Tuning an antibody Fv against the N-terminal domain of arginine kinase

The target is the phosphagen kinase N-terminal domain of arginine kinase from Anthopleura japonica. The site is a run of loops flanked by helices, with hydrophobic patches set among acidic side chains.

Target sequence: KSKNAFPDPLNDPKCNPKSLVKKYLTPKVFESLKNKKTKLGITLWDCINSGVVNLDSGVGVYAGDEESYTLFGPLFDAIIEDYHS

Starting Fv: VH: EVQLVQSGAEVKKPGASVKVSCKASGYNFDFHDIHWVRQAPGQGLEWIGGILLVIGRTKYRQKFQGRVTMTADTSTSTVYMELSSLRSEDTAVYYCARDANDDGIILGIAGFGVWGQGTLVTVSS VL: DVQVTQSPSSLSASVGDRVTITCRSSQSVFKVAKFYFFSWYLHKPGKAPQLLIYEASNRASGVPDRFSGSGSGTDFTLTISSLQPEDFATYYCMQKVGYLYTFGQGTKVEIK

Predicted starting complex, target first:
């Protein structure tokens, strides 16, 4: 369960194939965000944890604070646009 | 069916503390936030704070900082709000509320969609 | 210190009237992409508040289409196109700035 490794559960066959976190959290996006932390200490893992542990989720992300939307924008912006399309 | 059921009415003296419970059912408790909102007689709604269960953090409005504590018991799916050093102006109906986001994961800004029935707290000498 | 001013504070109206309630924030309401952290609630004595509108303009599930929301930046509006008997209540806007949620002071809609 290393927080520096890509979340393996998203590649599990049981993961909802339409999960937005699965779709948009690519290895490249993960690597670019994995070490970032908001001023309040929110990490990428805080934002994706519910989608990683709840594999039937359709969205799978949670913005822990307002800064999360900006700091983790490469993930959130894509998901938000897709969710509302 | 998603429900929030709160503990019963309380009467307290100034200087005492009150602890209100909010028992959640019908959804995955750990994937939603619970907020507390109160309404004093003749006044509007006032947000007190929230317990961000997804990340295990609490946020309080500054005027309540130091007097309020919000906790959760995941084994019973219950959130508690404790308010100390009560004053007469703390007389209010206290509500717990859950975010309205889909599938327990907050993407958008859905507001507070599920509310408890309210708990009247009366502070009188 | 975010201030949210709701107007009017009260109004009297008849069934069938068009009702408009506004909220003005002292700071721009937080948004992600084009979606505002702004919602509207209906509240009747003895009952819990009810979510009507979220993201400034989206109706919550089960809310009749006579309710609509609009606005941007600091100014937001709730419109009831044809007031019904069950709509006499107090209405609140709520916004998020930072990690804080702030309600407007409320607008009481009374029968004329």
């Amino acid at each position: 369960k290393s927080k520096n490794a890509f979340p393996d559960p998203l590649n599990d066959p049981k993961c909802n194939p339409k999960s937005l976190v699965k779709k948009y959290l690519t290895p490249k996006v993960f690597e670019s965000l994995k070490n970032k932390k908001t001023k309040l200490g929110i990490t990428l893992w805080d934002c994706i944890n519910s989608g990683v542990v709840n594999l039937d989720s359709g969205v799978g992300v949670y913005a822990g604070d307002e800064e999360s939307y900006t700091l983790f924008g490469p993930l959130f912006d894509a998901i938000i646009e897709d969710y509302h399309s | 069916e998603v429900q929030l059921v709160q503990s019963g009415a309380e009467v307290k003296k100034p200087g005492a503390s009150v602890k209100v419970s909010c028992k959640a059912s019908g959804y995955n408790f750990d994937f939603h936030d619970i907020h507390w909102v109160r309404q004093a007689p003749g006044q509007g709604l006032e947000w007190i704070g929230g317990i961000l269960l997804v990340i295990g953090r609490t946020k309080y409005r500054q005027k309540f900082q130091g007097r309020v504590t919000m906790t959760a018991d995941t084994s019973t799916s219950t959130v508690y709000m404790e308010l100390s050093s009560l004053r007469s102006e703390d007389t209010a109906v206290y509500y717990c509320a859950r975010d309205a986001n889909d599938d327990g994961i907050i993407l958008g800004i859905a507001g507070f969609g599920v509310w408890g029935q309210g708990t009247l707290v009366t502070v009188s000498s | 210190d975010v201030q949210v001013t709701q107007s009017p504070s009260s109004l009297s109206a008849s069934v069938g009237d068009r009702v408009t309630i506004t909220c003005r924030s002292s700071q721009s309401v937080f948004k992600v992409a084009k979606f505002y952290f702004f919602s509207w609630y209906l509240h009747k004595p003895g009952k819990a508040p009810q979510l009507l509108i979220y993201e400034a303009s989206n109706r919550a599930s089960g809310v009749p289409d006579r309710f609509s929301g609009s606005g941007s930046g600091t100014d937001f509006t709730l419109t009831i196109s044809s007031l019904q008997p069950e709509d006499f209540a107090t209405y609140y806007c709520m916004q998020k700035v930072g990690y804080l949620y702030t309600f407007g002071q409320g607008t009481k809609v009374e029968i004329k």

HC and LC mark the binder's heavy and light chains, and residues with neither label belong to the target. Numbering is sequential along each chain, with no antibody scheme applied. Structures and outcomes alike are computed rather than measured, so binding changes reflect how a model judges each predicted interface.

At the start, HC D33, V54, I55 and I106 surround target Y62, while LC F30, V32, F35 and F37 cover the helical surface formed by target E66, Y69, I80 and H84.

1. The first mutant is HC I55F, in CDR-H2, where isoleucine rests against target Y62 and G64. It underperforms the starting design in silico. The model cannot place it reliably, so it is only a guess that a rigid aromatic ring is too bulky here.

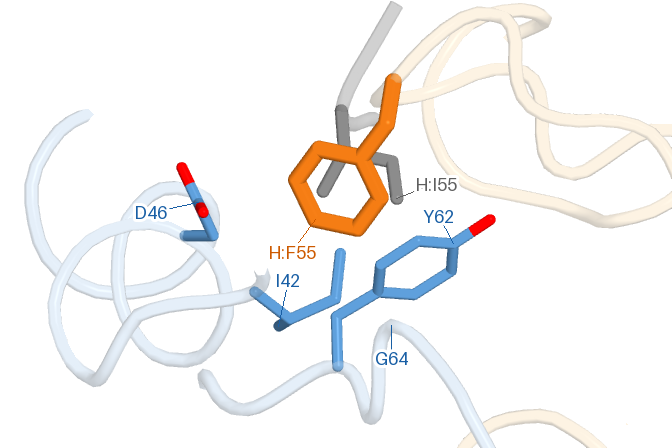
HC I55F, with the old side chain in gray, the new one in orange, and target I42, D46, Y62 and G64 in blue. These views use one predicted model apiece and draw its polar contacts as dashes; the text goes by what most predictions agree on, which may be fewer bonds.

2. HC I106V/L107F comes with LC F37L. HC I106 touches target Y62, and LC F37 touches target Y69. HC L107 lies against target V59, I80 and Y83, with its backbone hydrogen-bonded to Y69. Predicted binding is reduced. All three swaps keep hydrophobic character while changing shape, which may matter, but there is no dependable structure to check.

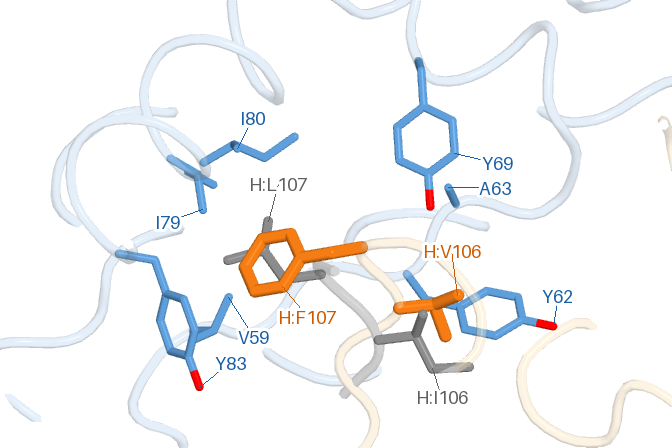
HC I106V/L107F near target V59, Y62, Y69, I80 and Y83.

3. HC I55R puts a long, charged side chain in place of the isoleucine beside target Y62 and G64. This mutant ranks lower than the start. Its geometry is uncertain, but having acidic target D46 nearby is apparently not enough to make arginine a good trade.

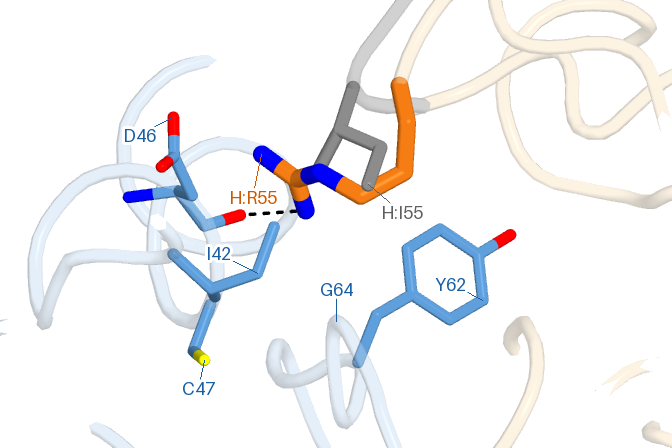
HC I55R with target I42, D46, Y62 and G64.

4. HC L52S/D103W is combined with LC F35N. HC L52 only grazes target Y62, HC D103 brushes target S57, G58 and V59, and LC F35 leans on target I80 and H84. Predicted binding is essentially unchanged. No clear binding mode emerges, so these positions may be tolerant, or their effects may cancel.

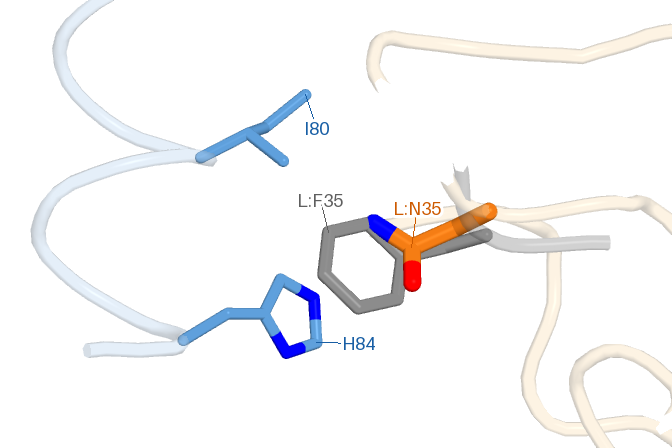
LC F35N beside target I80 and H84.

5. HC D103T alone replaces the CDR-H3 aspartate that skims target S57, G58 and V59. The modelled interaction gets weaker. The contacts don't explain this, since the old ones are faint and the new ones unresolved.

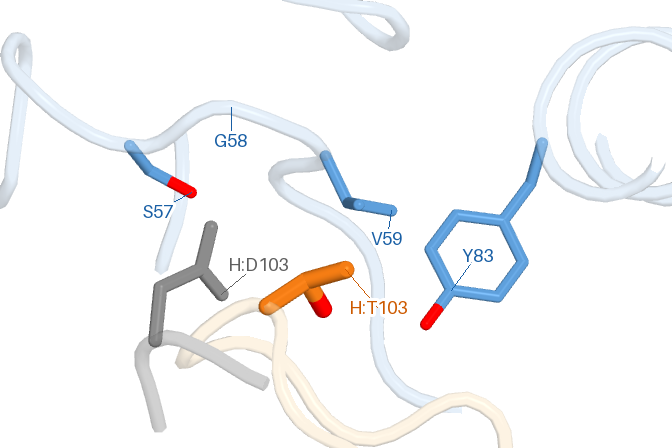
HC D103T with target S57, G58, V59 and Y83.

6. HC I55S joins LC F30Y/E55L. HC I55 contacts target Y62 and G64, LC F30 covers target E66 and Y69, and LC E55 hydrogen-bonds to target H84. The combination is predicted to destabilize the complex. Serine offers less nonpolar surface and leucine cannot form that side-chain hydrogen bond, but without a trustworthy structure both are just possible causes.

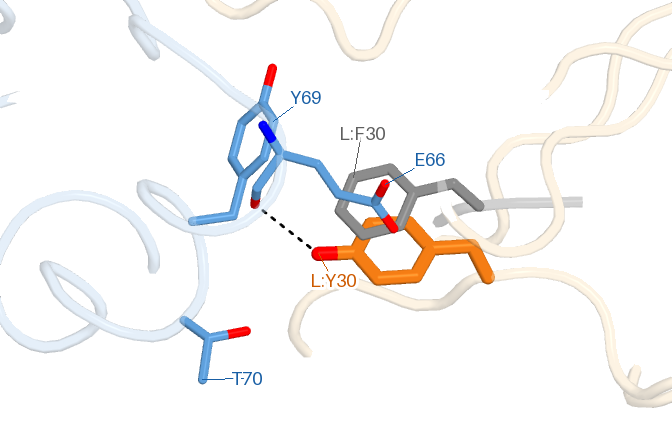
LC F30Y next to target E66, Y69 and T70.

7. HC N28T changes a CDR-H1 residue with no consistent target contact. The mutant ranks about level with the start, which remains the best design so far. Its placement is uncertain, though a neutral result makes sense for a mild swap at the periphery.

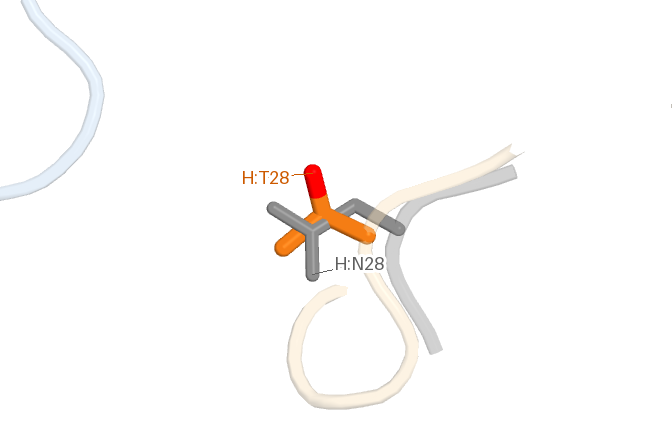
HC N28T, with no target residue close enough to draw.

8. HC L107M is paired with LC F37Y. The leucine nestles against target V59, I80 and Y83, and both its backbone and the phenylalanine meet target Y69. The pair underperforms in silico. No reliable arrangement is available to show whether the more flexible methionine or the added hydroxyl is responsible.

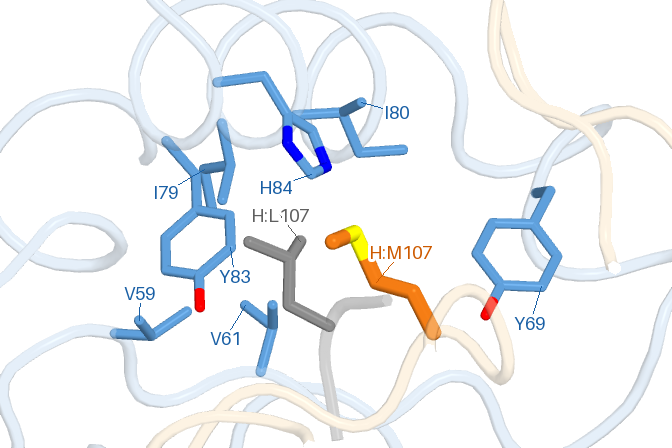
HC L107M among target V59, V61, Y69, I80 and Y83.

9. HC I105T comes with LC A33M/F35L. HC I105 sits on target V59, LC A33 just reaches target I80, and LC F35 covers target I80 and H84. Predicted binding hardly moves. The threonine hydrogen-bonds to target S57 and pairs backbones with G60, the methionine reaches D77, I80 and E81, and the leucine keeps the old ring's partners. These gains may be offset elsewhere, as HC I106 leaves target Y62 and LC E55 leaves target H84.

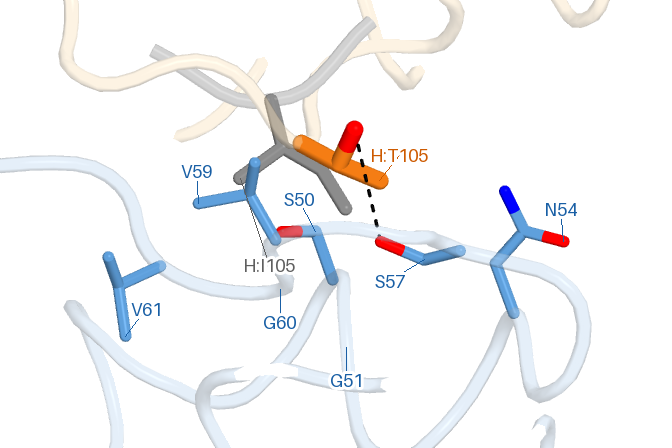
HC I105T near target S57, V59, G60 and V61.

10. HC V54P/I55L is combined with LC A33R. Both original HC residues touch target Y62, the isoleucine also meets G64, and the alanine scarcely reaches I80. The modelled interaction gets much stronger, and this becomes the best design so far. The proline stays on target Y62, while the leucine keeps Y62 and G64 and adds I42 and D46. The arginine lies along target D77 and I80 and forms a salt bridge with E81, although HC I106 loses target Y62. A better aliphatic fit and charge pairing are both plausible contributors, but no swap is isolated.

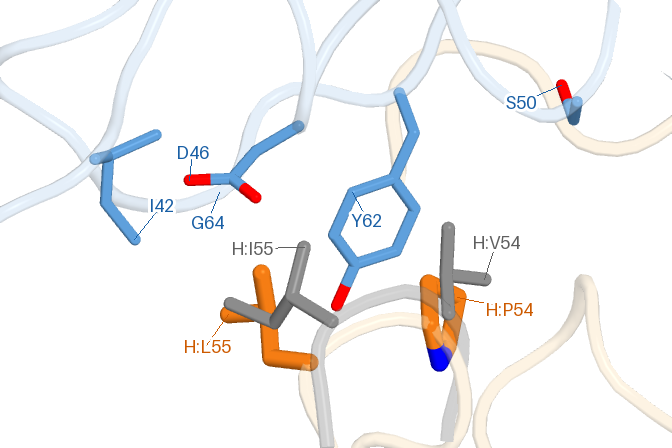
HC V54P/I55L with target I42, D46, Y62 and G64.

11. With those three swaps carried forward, the next mutant adds HC L52S and LC F30N. The leucine lightly touches target Y62, and the phenylalanine lies across target E66 and Y69. It ranks far lower. The serine hydrogen-bonds to target Y62 and the asparagine to E66, but the ring's packing is gone. I suspect the LC swap, since HC L52S was part of a neutral combination in mutant 4.

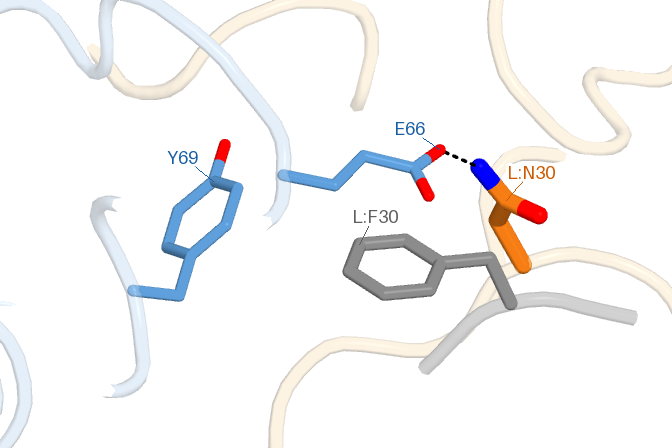
LC F30N beside target E66 and Y69.

12. LC F30R alone replaces that same ring over target E66 and Y69. Predicted binding is sharply reduced. The arginine makes a salt bridge with target E66 but no longer covers Y69, and LC R33 loses its hold on target I80 and E81. The phenylalanine's packing seems worth more than a new charge pair, perhaps because it also positions CDR-L1.

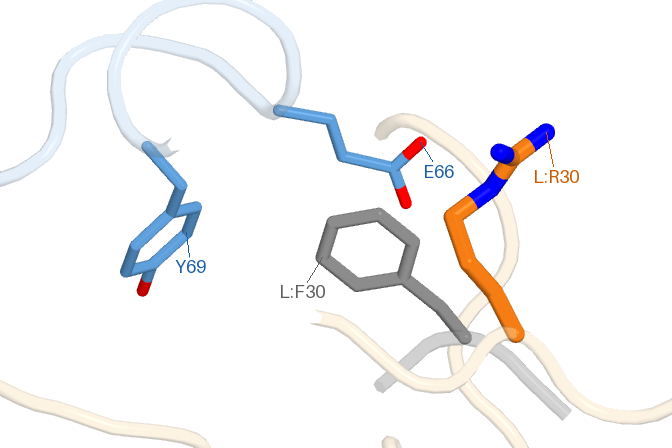
LC F30R beside target E66 and Y69.

13. HC L53P alters a CDR-H2 residue that makes no lasting contact with the target. It underperforms by a wide margin in silico. The proline makes none either, but the binding mode shifts: HC D33 loses its hydrogen bond and packing with target Y62, which meets HC D30 and F31 instead. A second proline directly before HC P54 probably distorts the loop.

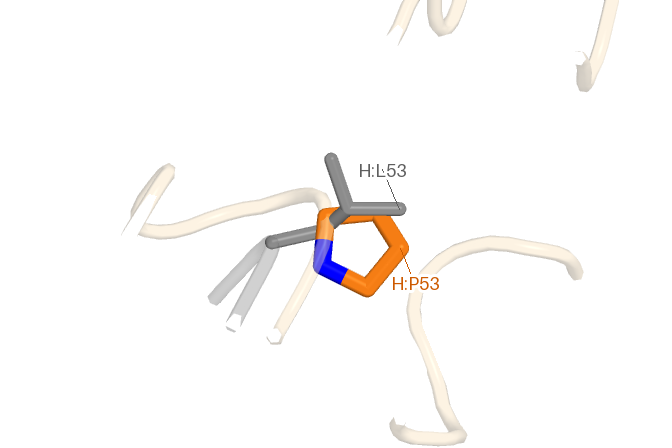
HC L53P, with no target residue near enough to show.

14. Next is HC N28Q/L107F. In the best design so far, the asparagine grazes target N54, while the leucine rests on target Y62 and hydrogen-bonds to Y69 through its backbone. The modelled interaction weakens. Yet the glutamine settles on target N54, and the phenylalanine reaches V59, V61, Y69, I80 and Y83. HC F31 does lose target N54, but the contacts give no clear explanation. Both mutants containing HC L107F fall behind, though neither tests it alone.

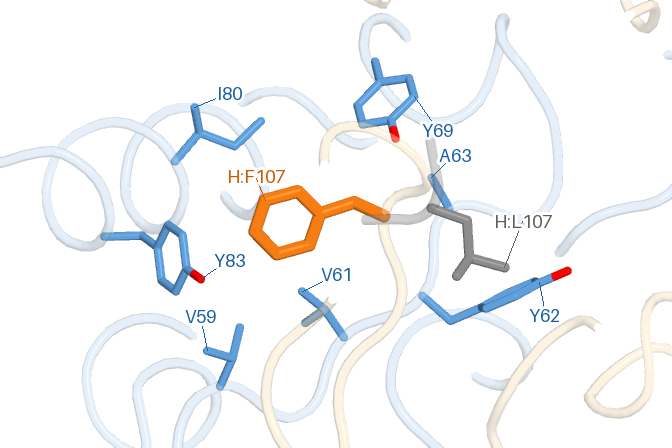
HC L107F among target V59, V61, Y62, Y69, I80 and Y83.

15. HC D103Y/I105W puts two aromatics into CDR-H3. The aspartate skims target S57 through V59, while the isoleucine touches target V59 and V61 and pairs backbones with V61. The swaps are predicted to destabilize the complex. The tyrosine meets target N54 and S57, and the tryptophan spreads over Y62, Y69, F76 and I80. It also hydrogen-bonds to target Y69, while HC L107 loses its own bond there. So much bulk may disturb how the loop sits.

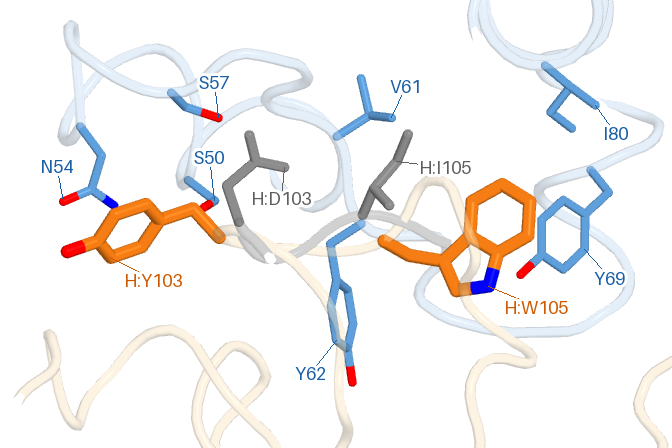
HC D103Y/I105W with target N54, S57, V61, Y62, Y69 and I80.

16. LC V97R changes a CDR-L3 valine in marginal contact with target E66. Predicted binding is improved, and the swap is kept. The arginine itself still only grazes target E66, but LC Y99 gains packing there and HC F31 picks up target N49. With no direct salt bridge, longer-range attraction to this acidic patch or a small loop adjustment is the likely reason.

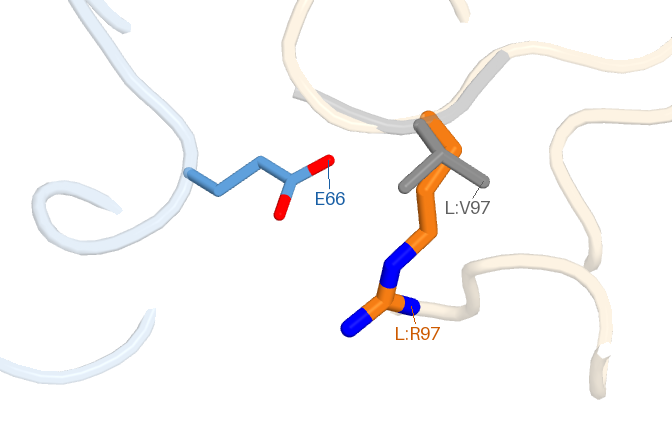
LC V97R near target E66.

17. HC I105F and LC Y99D go onto that design, in which the isoleucine now touches target Y62. The tyrosine lies along target G64, D65 and E66 and hydrogen-bonds to the backbone of A63 and D65. The mutant ranks slightly higher and becomes the best design so far. The phenylalanine covers target V59 and V61, while the aspartate forms hydrogen bonds with target E66, including one to its backbone. Repulsion between those two acids may limit the gain, which cannot be assigned to either swap.

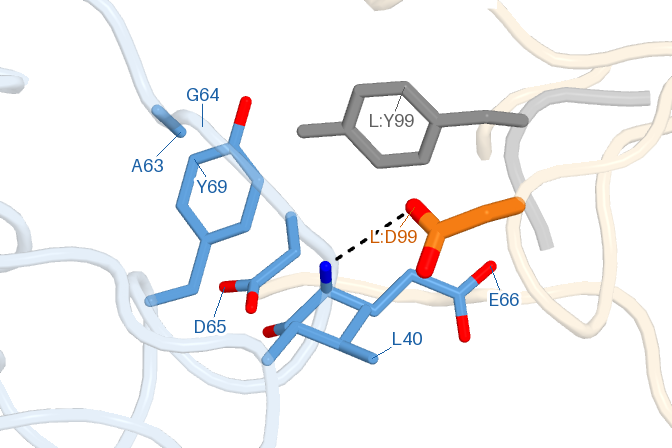
LC Y99D with target A63, G64, D65 and E66.

18. HC L107P/I109M replaces a leucine now resting on target Y69 and an isoleucine at the fringe of target H84. Predicted binding is about the same, so neither swap is kept. The proline contacts target Y62 and A63, and the methionine lies against H84. HC I106 takes over at target Y69, which suggests the loop redistributes its contacts for no net benefit.

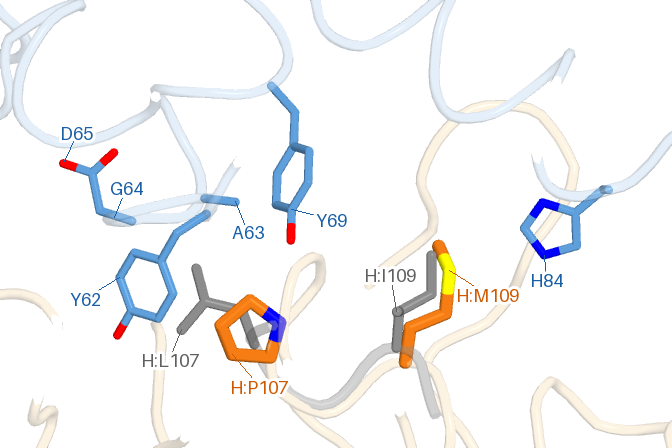
HC L107P/I109M with target Y62, A63, Y69 and H84.

The best design overall is mutant 17, carrying HC V54P/I55L/I105F and LC A33R/V97R/Y99D. It far outperforms the start in silico, and its interface is predicted with confidence.

Final Fv: VH: EVQLVQSGAEVKKPGASVKVSCKASGYNFDFHDIHWVRQAPGQGLEWIGGILLPLGRTKYRQKFQGRVTMTADTSTSTVYMELSSLRSEDTAVYYCARDANDDGFILGIAGFGVWGQGTLVTVSS VL: DVQVTQSPSSLSASVGDRVTITCRSSQSVFKVRKFYFFSWYLHKPGKAPQLLIYEASNRASGVPDRFSGSGSGTDFTLTISSLQPEDFATYYCMQKRGDLYTFGQGTKVEIK

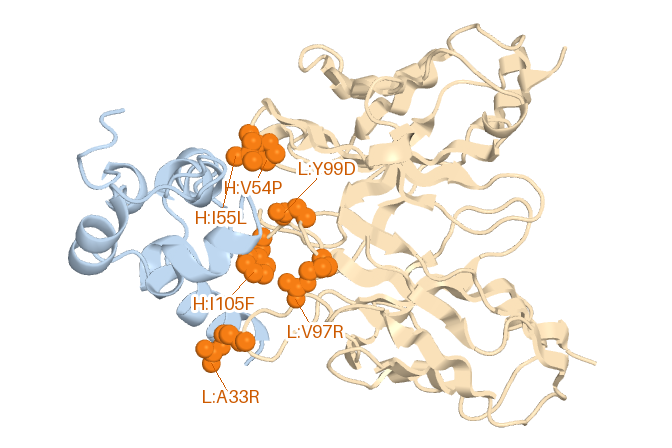
The whole final complex, with the target in pale blue, the binder in pale orange, and side chains that differ from the start as orange spheres.

For this target, the predictions favor close packing around two of its tyrosines. Target Y62 takes a hydrogen bond from HC D33 and nonpolar contacts from HC P54, L55 and I106. HC position 55 appears to suit a medium aliphatic side chain, since phenylalanine and arginine each rank lower. Target Y69 is covered by LC F30, V32 and F37 plus HC L107, and LC F30 is best left as phenylalanine. HC F105 adds hydrophobic cover for target V59 and V61.

Around that core, the predictions favor arginine near the acidic helices, with LC R33 reaching target E81 and LC R97 near target E66, though only the latter is tested alone. They disfavor trading the LC F30 ring for a polar contact, placing proline at HC 53 beside HC P54, and swapping HC D103 for threonine. Combinations with tryptophan at HC 105 or phenylalanine at HC 107 also fall behind, even where they touch more of the target.